# Refining a Minibinder Against an Acinetobacter Threonine Transporter

The target is a threonine transporter from Acinetobacter, possibly represented here by just one of its domains. The binder is a 93-residue minibinder. Each candidate below changes one or two binder residues in the reference, meaning the best design so far, and replaces it only if it is predicted to bind better.

Target sequence: MEVGLRSLALLVAGYPKVFDLNHLVLFDFIAIHTEQFGGLKNLHPENRYHNTELLVRRPIISEGLRLFAIKGLIETKVTCTGFVYTAGESSQFFLTALSSDYIKSLNERCDWVIEKYGEYTYSELRAEINNIFEEWIEEFNSDIDGKKL

Starting binder sequence: QNYYSEGSLERDAYETFDSFRDNIDEKMSSDDEEVRFRFAVQYYNLARVVGDNDEALNILERVKDLDEESLLERIKKMTGKSVDELIEIVKAD

In silico complex, binder last:
Amino acid sequence: MEVGLRSLALLVAGYPKVFDLNHLVLFDFIAIHTEQFGGLKNLHPENRYHNTELLVRRPIISEGLRLFAIKGLIETKVTCTGFVYTAGESSQFFLTALSSDYIKSLNERCDWVIEKYGEYTYSELRAEINNIFEEWIEEFNSDIDGKKL
Amino acid sequence: QNYYSEGSLERDAYETFDSFRDNIDEKMSSDDEEVRFRFAVQYYNLARVVGDNDEALNILERVKDLDEESLLERIKKMTGKSVDELIEIVKAD
Repeated sequence: MEVGLRSLALLVAGYPKVFDLNHLVLFDFIAIHTEQFGGLKNLHPENRYHNTELLVRRPIISEGLRLFAIKGLIETKVTCTGFVYTAGESSQFFLTALSSDYIKSLNERCDWVIEKYGEYTYSELRAEINNIFEEWIEEFNSDIDGKKL
Repeated sequence: QNYYSEGSLERDAYETFDSFRDNIDEKMSSDDEEVRFRFAVQYYNLARVVGDNDEALNILERVKDLDEESLLERIKKMTGKSVDELIEIVKAD
């Protein structure tokens, strides 16, 4: 449920644009780590295993999209390159029922991600994440290399 | 520290659903069609998200029993499906 609701928030933020799974996986990663991308403070505690996090979340996001499509909150379209997703008509309406500080903070971050990166290609998104990911890995590796020098 | 944990959004969904369920009779008894429409659609979706298909059917049957053409058409326009179609989808799930 958690990841499916996060994917829904991203799709609502991007409505009426459609996105494939690859974009949504990278948007979800950026939305959780907005601070590293020059955005708002992170919602969740920072951790050292970003590559593991990204790999683990892809199948979970895929299942969440499928389940929410069955429930009528996500629309699925078939294209020549695969499935694309969009928010259903009632999904923004559904999200307005949720009033916690967490959902408000999440929606702010989803809006920020879509505003900044919504027009990026998958290759451009990967390049952006690889720069942050490489910086993160190099910073960790620099500690090790510094001890060798 | 402004950190949340995994499960915070799930808890929010369950708490919101419980709050809405406590208000069904009040909201669906309103003489304002907008209040009935908003609540019916939001409660249906909350019930589906939390996996309470009995409550999803409960609100759909209430709307059907009201038998208000304007309300039924608004729900069909918003969801893309008639109330009867939604009932069959929930029963098949």

The site poses a mixed chemical problem. Much of it is greasy: target Leu5, Phe93, Phe94, Ala97, Ile103 and Leu106 offer nonpolar surface. Among these sit charged residues, such as target Glu2 and Lys71, and polar ones, such as target Ser90, Thr96 and Ser100. A binder has to cover the grease without leaving polar groups unsatisfied or placing like charges together. The starting design meets the site mainly with its first two helices, helped by an N-terminal loop.

The structures and the outcomes are all computed, not measured, so whether any of these designs really binds is unknown.

## 1. R48F, helix 2

This candidate swaps the binder's Arg48 for phenylalanine. The R48F variant is predicted to bind the target better, and it becomes the reference.

Arg48 sits beside target Lys71, packing on it and holding it through a backbone hydrogen bond, but with two positive charges close together. Phe48 keeps the packing and the backbone bond and removes the like charge. Nearby, the binder's Val50 gains packing on target Met1, while Asn45 loses a hydrogen bond to target Ser90. The likely benefit is a broad, uncharged ring against the lysine.

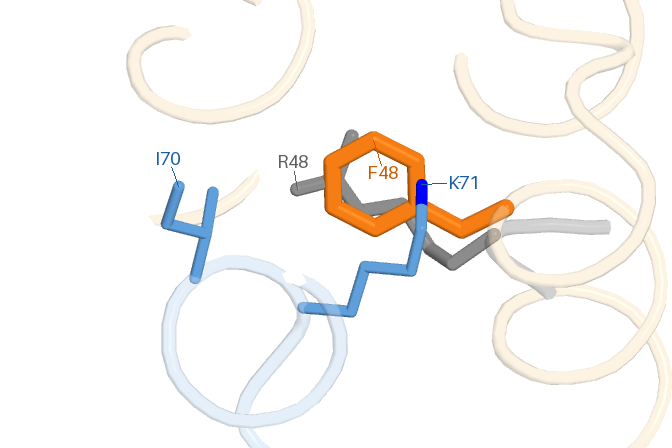
Close-up of R48F near target Ile70 and Lys71, with the old side chain in gray, the new one in orange and the target's residues in blue. In every panel, a dashed line is a polar contact in that particular model; only those that persist from model to model count as bonds in the text.

## 2. Q42A, helix 2

Here the binder's Gln42 becomes alanine. Once Q42A is made, the interaction with the target is expected to be severely undermined, so the reference stays as it is.

Gln42 does several jobs at once. Its side chain hydrogen-bonds to the backbone of target Phe93, it bonds to target Thr96, and it packs on target Phe93 and Ala97. Ala42 loses both hydrogen bonds and keeps only slight contact with Phe93 and Ala97. New packing by the binder's Phe20 and Phe37 does not make up the difference. Alanine is probably too small, and has no polar group to replace the lost bonds.

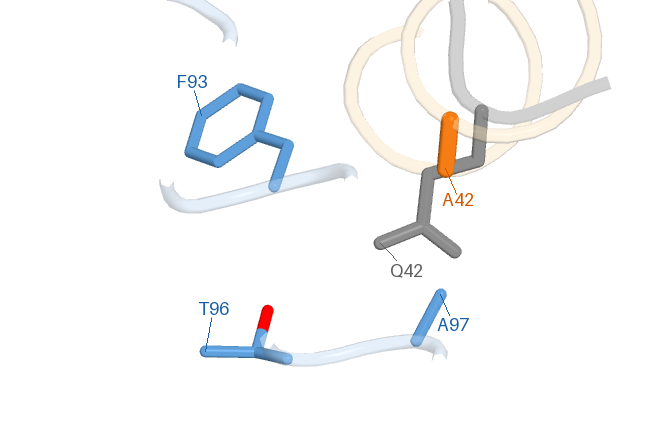
Close-up of Q42A near target Phe93, Thr96 and Ala97.

## 3. L46H, helix 2

The next swap turns the binder's Leu46 into histidine. Here L46H is predicted to lower binding, and the reference is kept.

Leu46 packs on target Phe94. His46 appears to do more: it still packs there, adds target Ala97 and Leu98, and hydrogen-bonds to the backbone of Phe94. Elsewhere, though, the binder's Gln42 loses its bond to target Thr96 and its packing on Ala97. The new contacts at position 46 do not themselves explain the decline; a polar ring may simply suit this greasy spot less well than leucine.

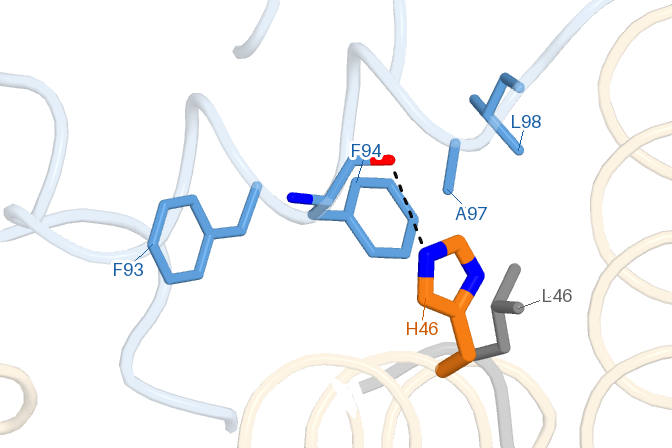
Close-up of L46H near target Phe93, Phe94, Ala97 and Leu98.

## 4. V50I, helix 2

This candidate swaps the binder's Val50 for isoleucine. Our model estimated that V50I did not appreciably change binding, so the reference stays in place.

Val50 packs on target Met1, and Ile50 does the same, with no other contact changes. The two side chains are both nonpolar and differ little in size, which probably accounts for the similar result.

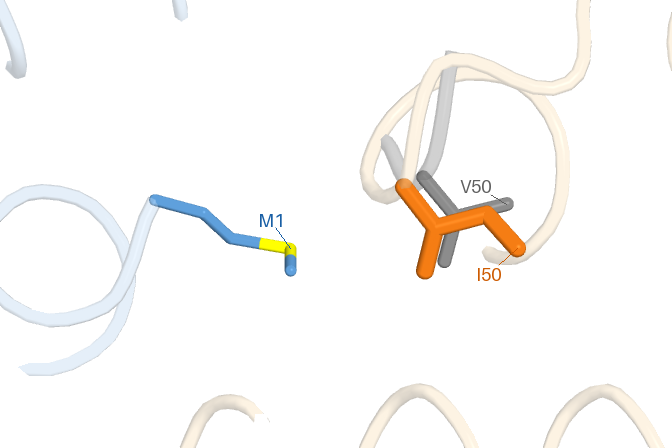
Close-up of V50I near target Met1.

## 5. F48E and M78N, helices 2 and 4

Two swaps arrive together: the binder's Phe48 becomes glutamate and its Met78 becomes asparagine. In the F48E and M78N variant, the binder's hold on the target is predicted to be much weaker, and the reference is unchanged.

Phe48 packs on target Lys71 and bonds to it through its backbone. Glu48 loses that bond and makes only glancing contact, despite carrying the opposite charge to the lysine. Asn78 keeps Met78's packing on target Ser90 and adds target Phe93. The visible loss is at position 48, perhaps because glutamate lacks the ring's nonpolar surface, but the pair does not show how much each swap contributes.

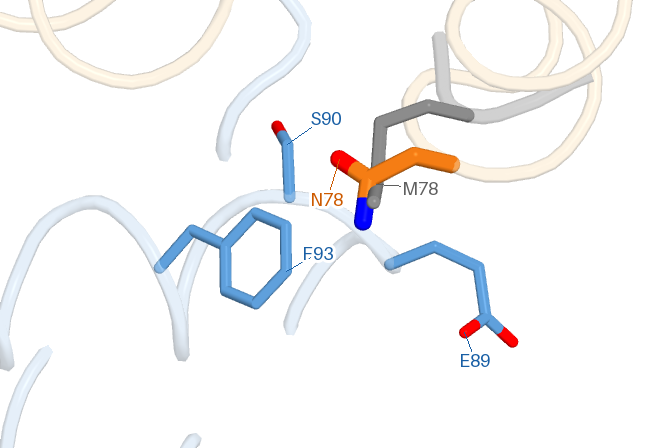
Close-up of M78N near target Glu89, Ser90 and Phe93.

## 6. N2P and S8A, N-terminal loop and helix 1

This candidate swaps the binder's Asn2 for proline and its Ser8 for alanine. The N2P and S8A variant is predicted to bind the target better, and it becomes the reference.

Position 2, in the loop, has no steady contact with the target before or after. At the start of helix 1, Ser8 packs on target Tyr102, and Ala8 does too. The one gain is packing by the binder's Leu9 on target Glu2. These contacts explain little of the improvement, and the credit cannot be divided between the two swaps.

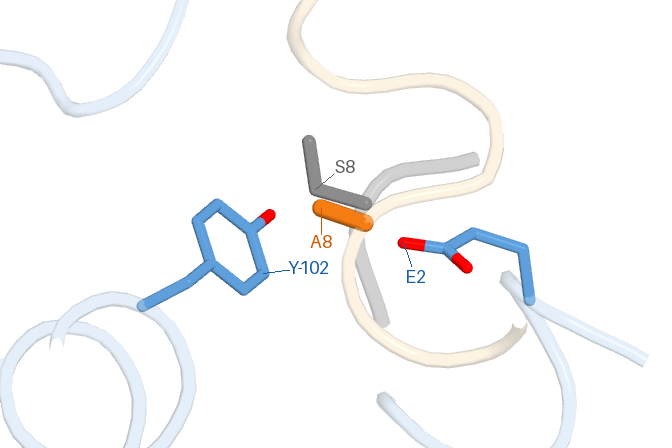
Close-up of S8A near target Glu2 and Tyr102.

## 7. N45H, helix 2

Now the binder's Asn45 becomes histidine. Once N45H is made, the interaction with the target is predicted to be strengthened, and this candidate becomes the reference.

In the reference, Asn45 packs only on target Phe94. His45 keeps that contact, adds packing on target Leu73 and forms a hydrogen bond to target Ser90. The binder's Val49 loses its packing on Phe94 in exchange. Histidine probably suits this mixed spot because its ring can pack on nonpolar neighbors while still bonding to a serine.

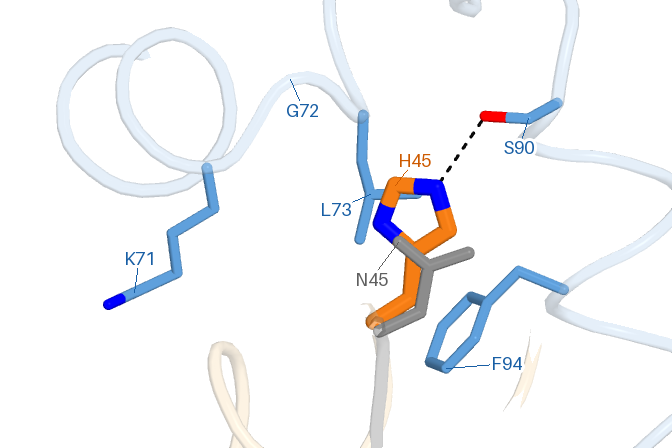
Close-up of N45H near target Lys71, Gly72, Leu73, Ser90 and Phe94.

## 8. L46T and M78E, helices 2 and 4

This candidate swaps the binder's Leu46 for threonine and its Met78 for glutamate. Here L46T and M78E together are predicted to lower binding, so the reference stays.

Leu46 packs on target Phe94, whereas Thr46 hardly reaches it. Glu78 keeps Met78's packing on target Ser90 and adds target Phe93. The binder's Asp12, Phe20 and Phe37 also gain contacts, without rescuing the result. Threonine's smaller, more polar side chain may cover Phe94 poorly, though the pairing leaves the share of each swap open.

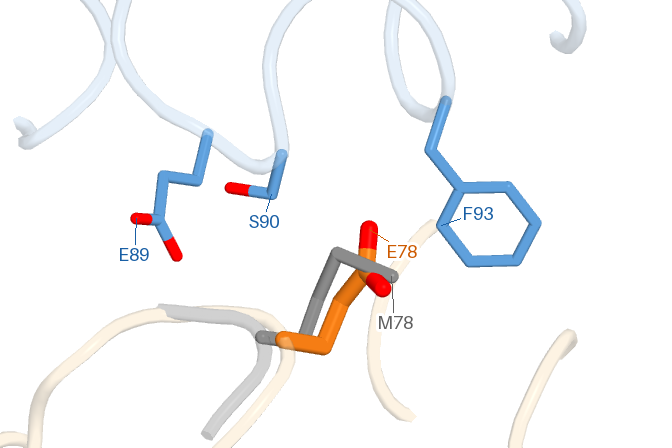
Close-up of M78E near target Glu89, Ser90 and Phe93.

## 9. L9H, helix 1

The binder's Leu9 becomes histidine. Our model estimated that L9H greatly diminished binding, and the reference is retained.

Leu9 packs on target Glu2, Leu5, Arg6, Tyr102, Ile103 and Leu106, and its backbone bonds to Glu2. His9 keeps most of the packing but loses Arg6 and the backbone bond. The neighboring Glu10 of the binder loses its own backbone bond to Glu2 as well. A likely reason is that a polar ring fits poorly among so many nonpolar side chains.

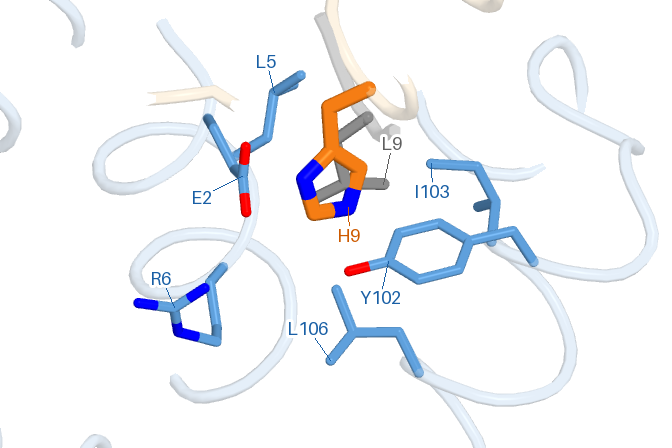
Close-up of L9H near target Glu2, Leu5, Arg6, Tyr102, Ile103 and Leu106.

## 10. E10K, helix 1

This swap replaces the binder's Glu10 with lysine, reversing its charge. In the E10K variant, the binder's hold on the target is predicted to be about the same, so the reference does not change.

Glu10 packs on target Met1 and bonds through its backbone to target Glu2, whose like charge lies close by. Lys10 keeps the packing and the bond and removes the clash of charges. Against that, the binder's Ala8 loses a backbone bond to Glu2, which may offset the relief.

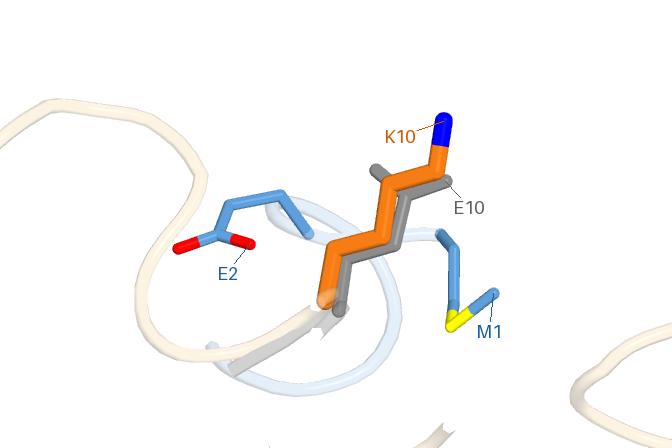
Close-up of E10K near target Met1 and Glu2.

## 11. Y3W and F48Q, N-terminal loop and helix 2

Here the binder's Tyr3 becomes tryptophan and its Phe48 becomes glutamine. The Y3W and F48Q variant is predicted to bind the target far worse, and the reference holds.

Tyr3 packs on target Asn42, His44 and Pro45. Trp3 leaves them for target Leu43, Asp101, Tyr102 and Ser105. The binder's Tyr4 in turn loses its packing on Leu43 and Tyr102, and shifts to Pro45. Gln48 retains both the packing and the backbone bond to target Lys71. The larger tryptophan may crowd out Tyr4, but the two swaps cannot be judged separately.

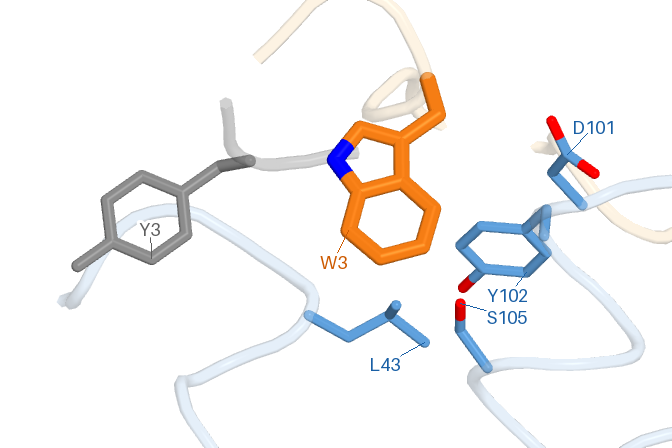
Close-up of Y3W near target Leu43, Asp101, Tyr102 and Ser105, with the old binder laid onto the new pose.

## 12. T16V and R38V, helices 1 and 2

This candidate swaps two binder residues for valine: Thr16 and Arg38. Once T16V and R38V are made, the interaction with the target is predicted to be undermined, and the reference remains.

Thr16 packs on target Ala97 and Leu98, and Val16 does the same. Arg38 packs on target Phe93, but Val38 scarcely meets it. Fresh packing by the binder's Phe20, Phe37 and Val49 does not compensate. Valine's shorter side chain may cost useful coverage of Phe93, although the pair does not isolate that effect.

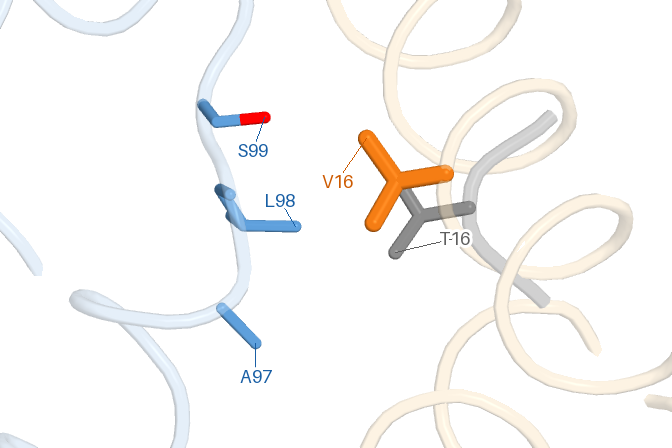
Close-up of T16V near target Ala97, Leu98 and Ser99.

## 13. D12E, helix 1

The binder's Asp12 becomes glutamate, which has the same charge on a longer side chain. Here D12E is predicted to keep binding steady, so the reference stands.

Asp12 packs on target Leu98 and Ser100 and hydrogen-bonds to Ser100. Glu12 keeps all of this and adds side-chain bonds to the backbone of target Ser99 and Ser100. Meanwhile the binder's Tyr3 loses packing on target His44 and Pro45, and Tyr4 loses a backbone-to-backbone bond with target Leu43. Those losses may cancel the gain.

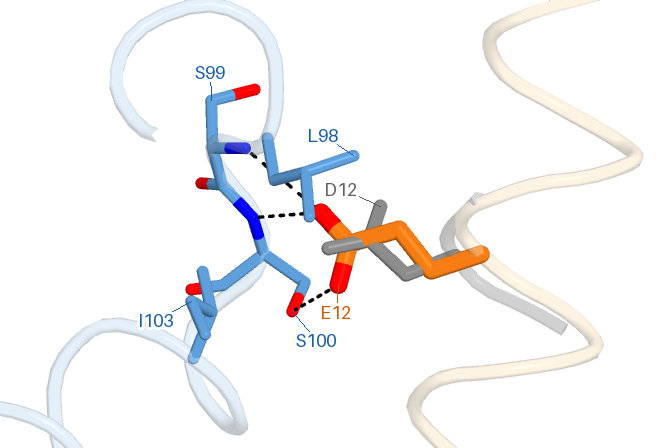
Close-up of D12E near target Leu98, Ser99, Ser100 and Ile103.

## 14. Q1N, N-terminal loop

This candidate swaps the binder's Gln1 for asparagine. Our model estimated that Q1N did not meaningfully change binding, and the reference is kept.

Gln1 only grazes target Lys41, while the side chain of Asn1 hydrogen-bonds to the backbone of target Asn42. The rest of the loop rearranges: the binder's Tyr4 gains packing on target His44 and Pro45 as Tyr3 loses it, and Tyr4 gives up its backbone bond with target Leu43. The new bond is probably offset by this exchange.

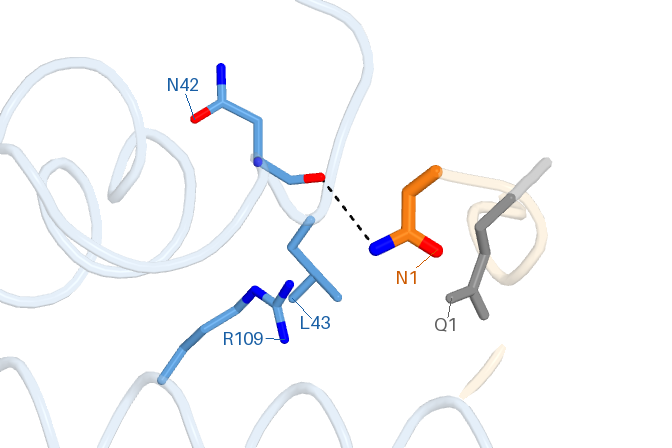
Close-up of Q1N near target Asn42, Leu43 and Arg109, with the old binder laid onto the new pose.

## 15. V41Y, helix 2

The binder's Val41 becomes tyrosine. In the V41Y variant, the binder's hold on the target is predicted to be essentially unchanged, so the reference is not replaced.

Val41 packs on target Phe93. Tyr41 also packs on target Ser90 and Phe94, and its side chain bonds to the backbone of Ser90. In return, the binder's Ala8 loses its backbone bond to target Glu2, Leu9 loses packing on target Leu106, and Gln42 loses packing on Phe93. The larger ring's local gains may be paid for by these losses.

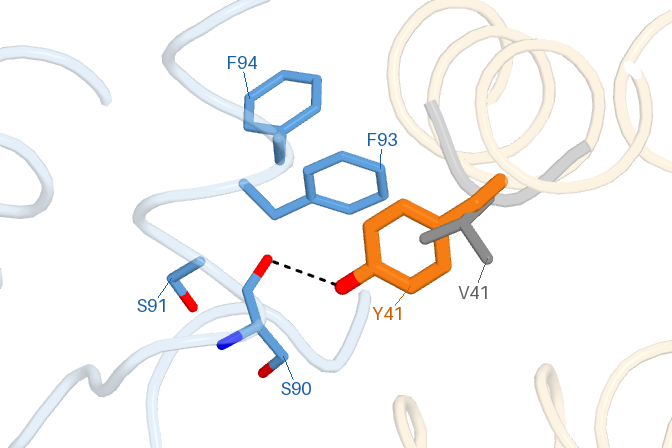
Close-up of V41Y near target Ser90, Ser91, Phe93 and Phe94.

## The best design

The overall best is the candidate from section 7, which carries R48F, N2P, S8A and N45H. It is predicted to bind far better than the starting design.

Final binder sequence: QPYYSEGALERDAYETFDSFRDNIDEKMSSDDEEVRFRFAVQYYHLAFVVGDNDEALNILERVKDLDEESLLERIKKMTGKSVDELIEIVKAD

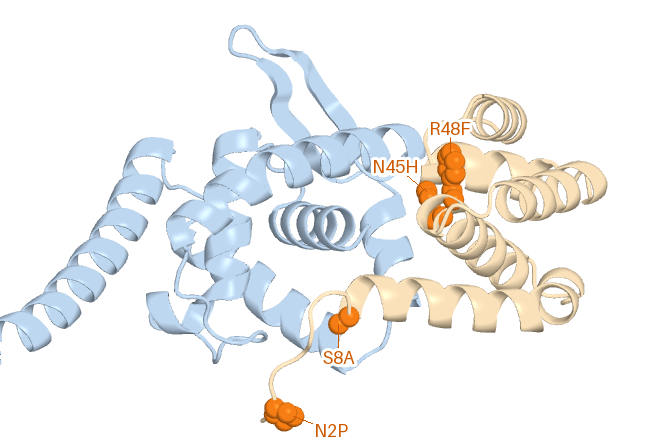
The whole final complex, with the target in pale blue, the binder in pale orange and the side chains that differ from the start as orange spheres.

## What this target wants from a binder

The predictions favor a nonpolar core. Binder position 9 should stay leucine, set among target Leu5, Ile103 and Leu106, since histidine there is heavily penalized. Position 46 also favors leucine against target Phe94: histidine is predicted to be worse, and threonine appears only in a weaker pair.

Other positions need a side chain that does two jobs. Glutamine at 42 both packs and hydrogen-bonds around target Phe93 and Thr96, and cutting it back to alanine is among the costliest swaps. Histidine at 45 improves on asparagine by joining packing on target Leu73 and Phe94 to a bond with target Ser90.

Beside target Lys71, phenylalanine at 48 is favored over arginine. Glutamate and glutamine there appear only in much weaker pairs, so the case against them is suggestive. Arginine at 38 and tyrosine at 3 also look worth keeping, with the same doubt. The gain from N2P and S8A belongs to the pair.

Positions 1, 10, 12, 41 and 50 tolerate the single swaps tried. Several of those swaps add hydrogen bonds without a predicted gain, and L46H adds one and declines. The lesson is to weigh a new contact against what shifts elsewhere, and to avoid polar rings in the greasy core, small replacements where a side chain both packs and bonds, and positive charge beside target Lys71.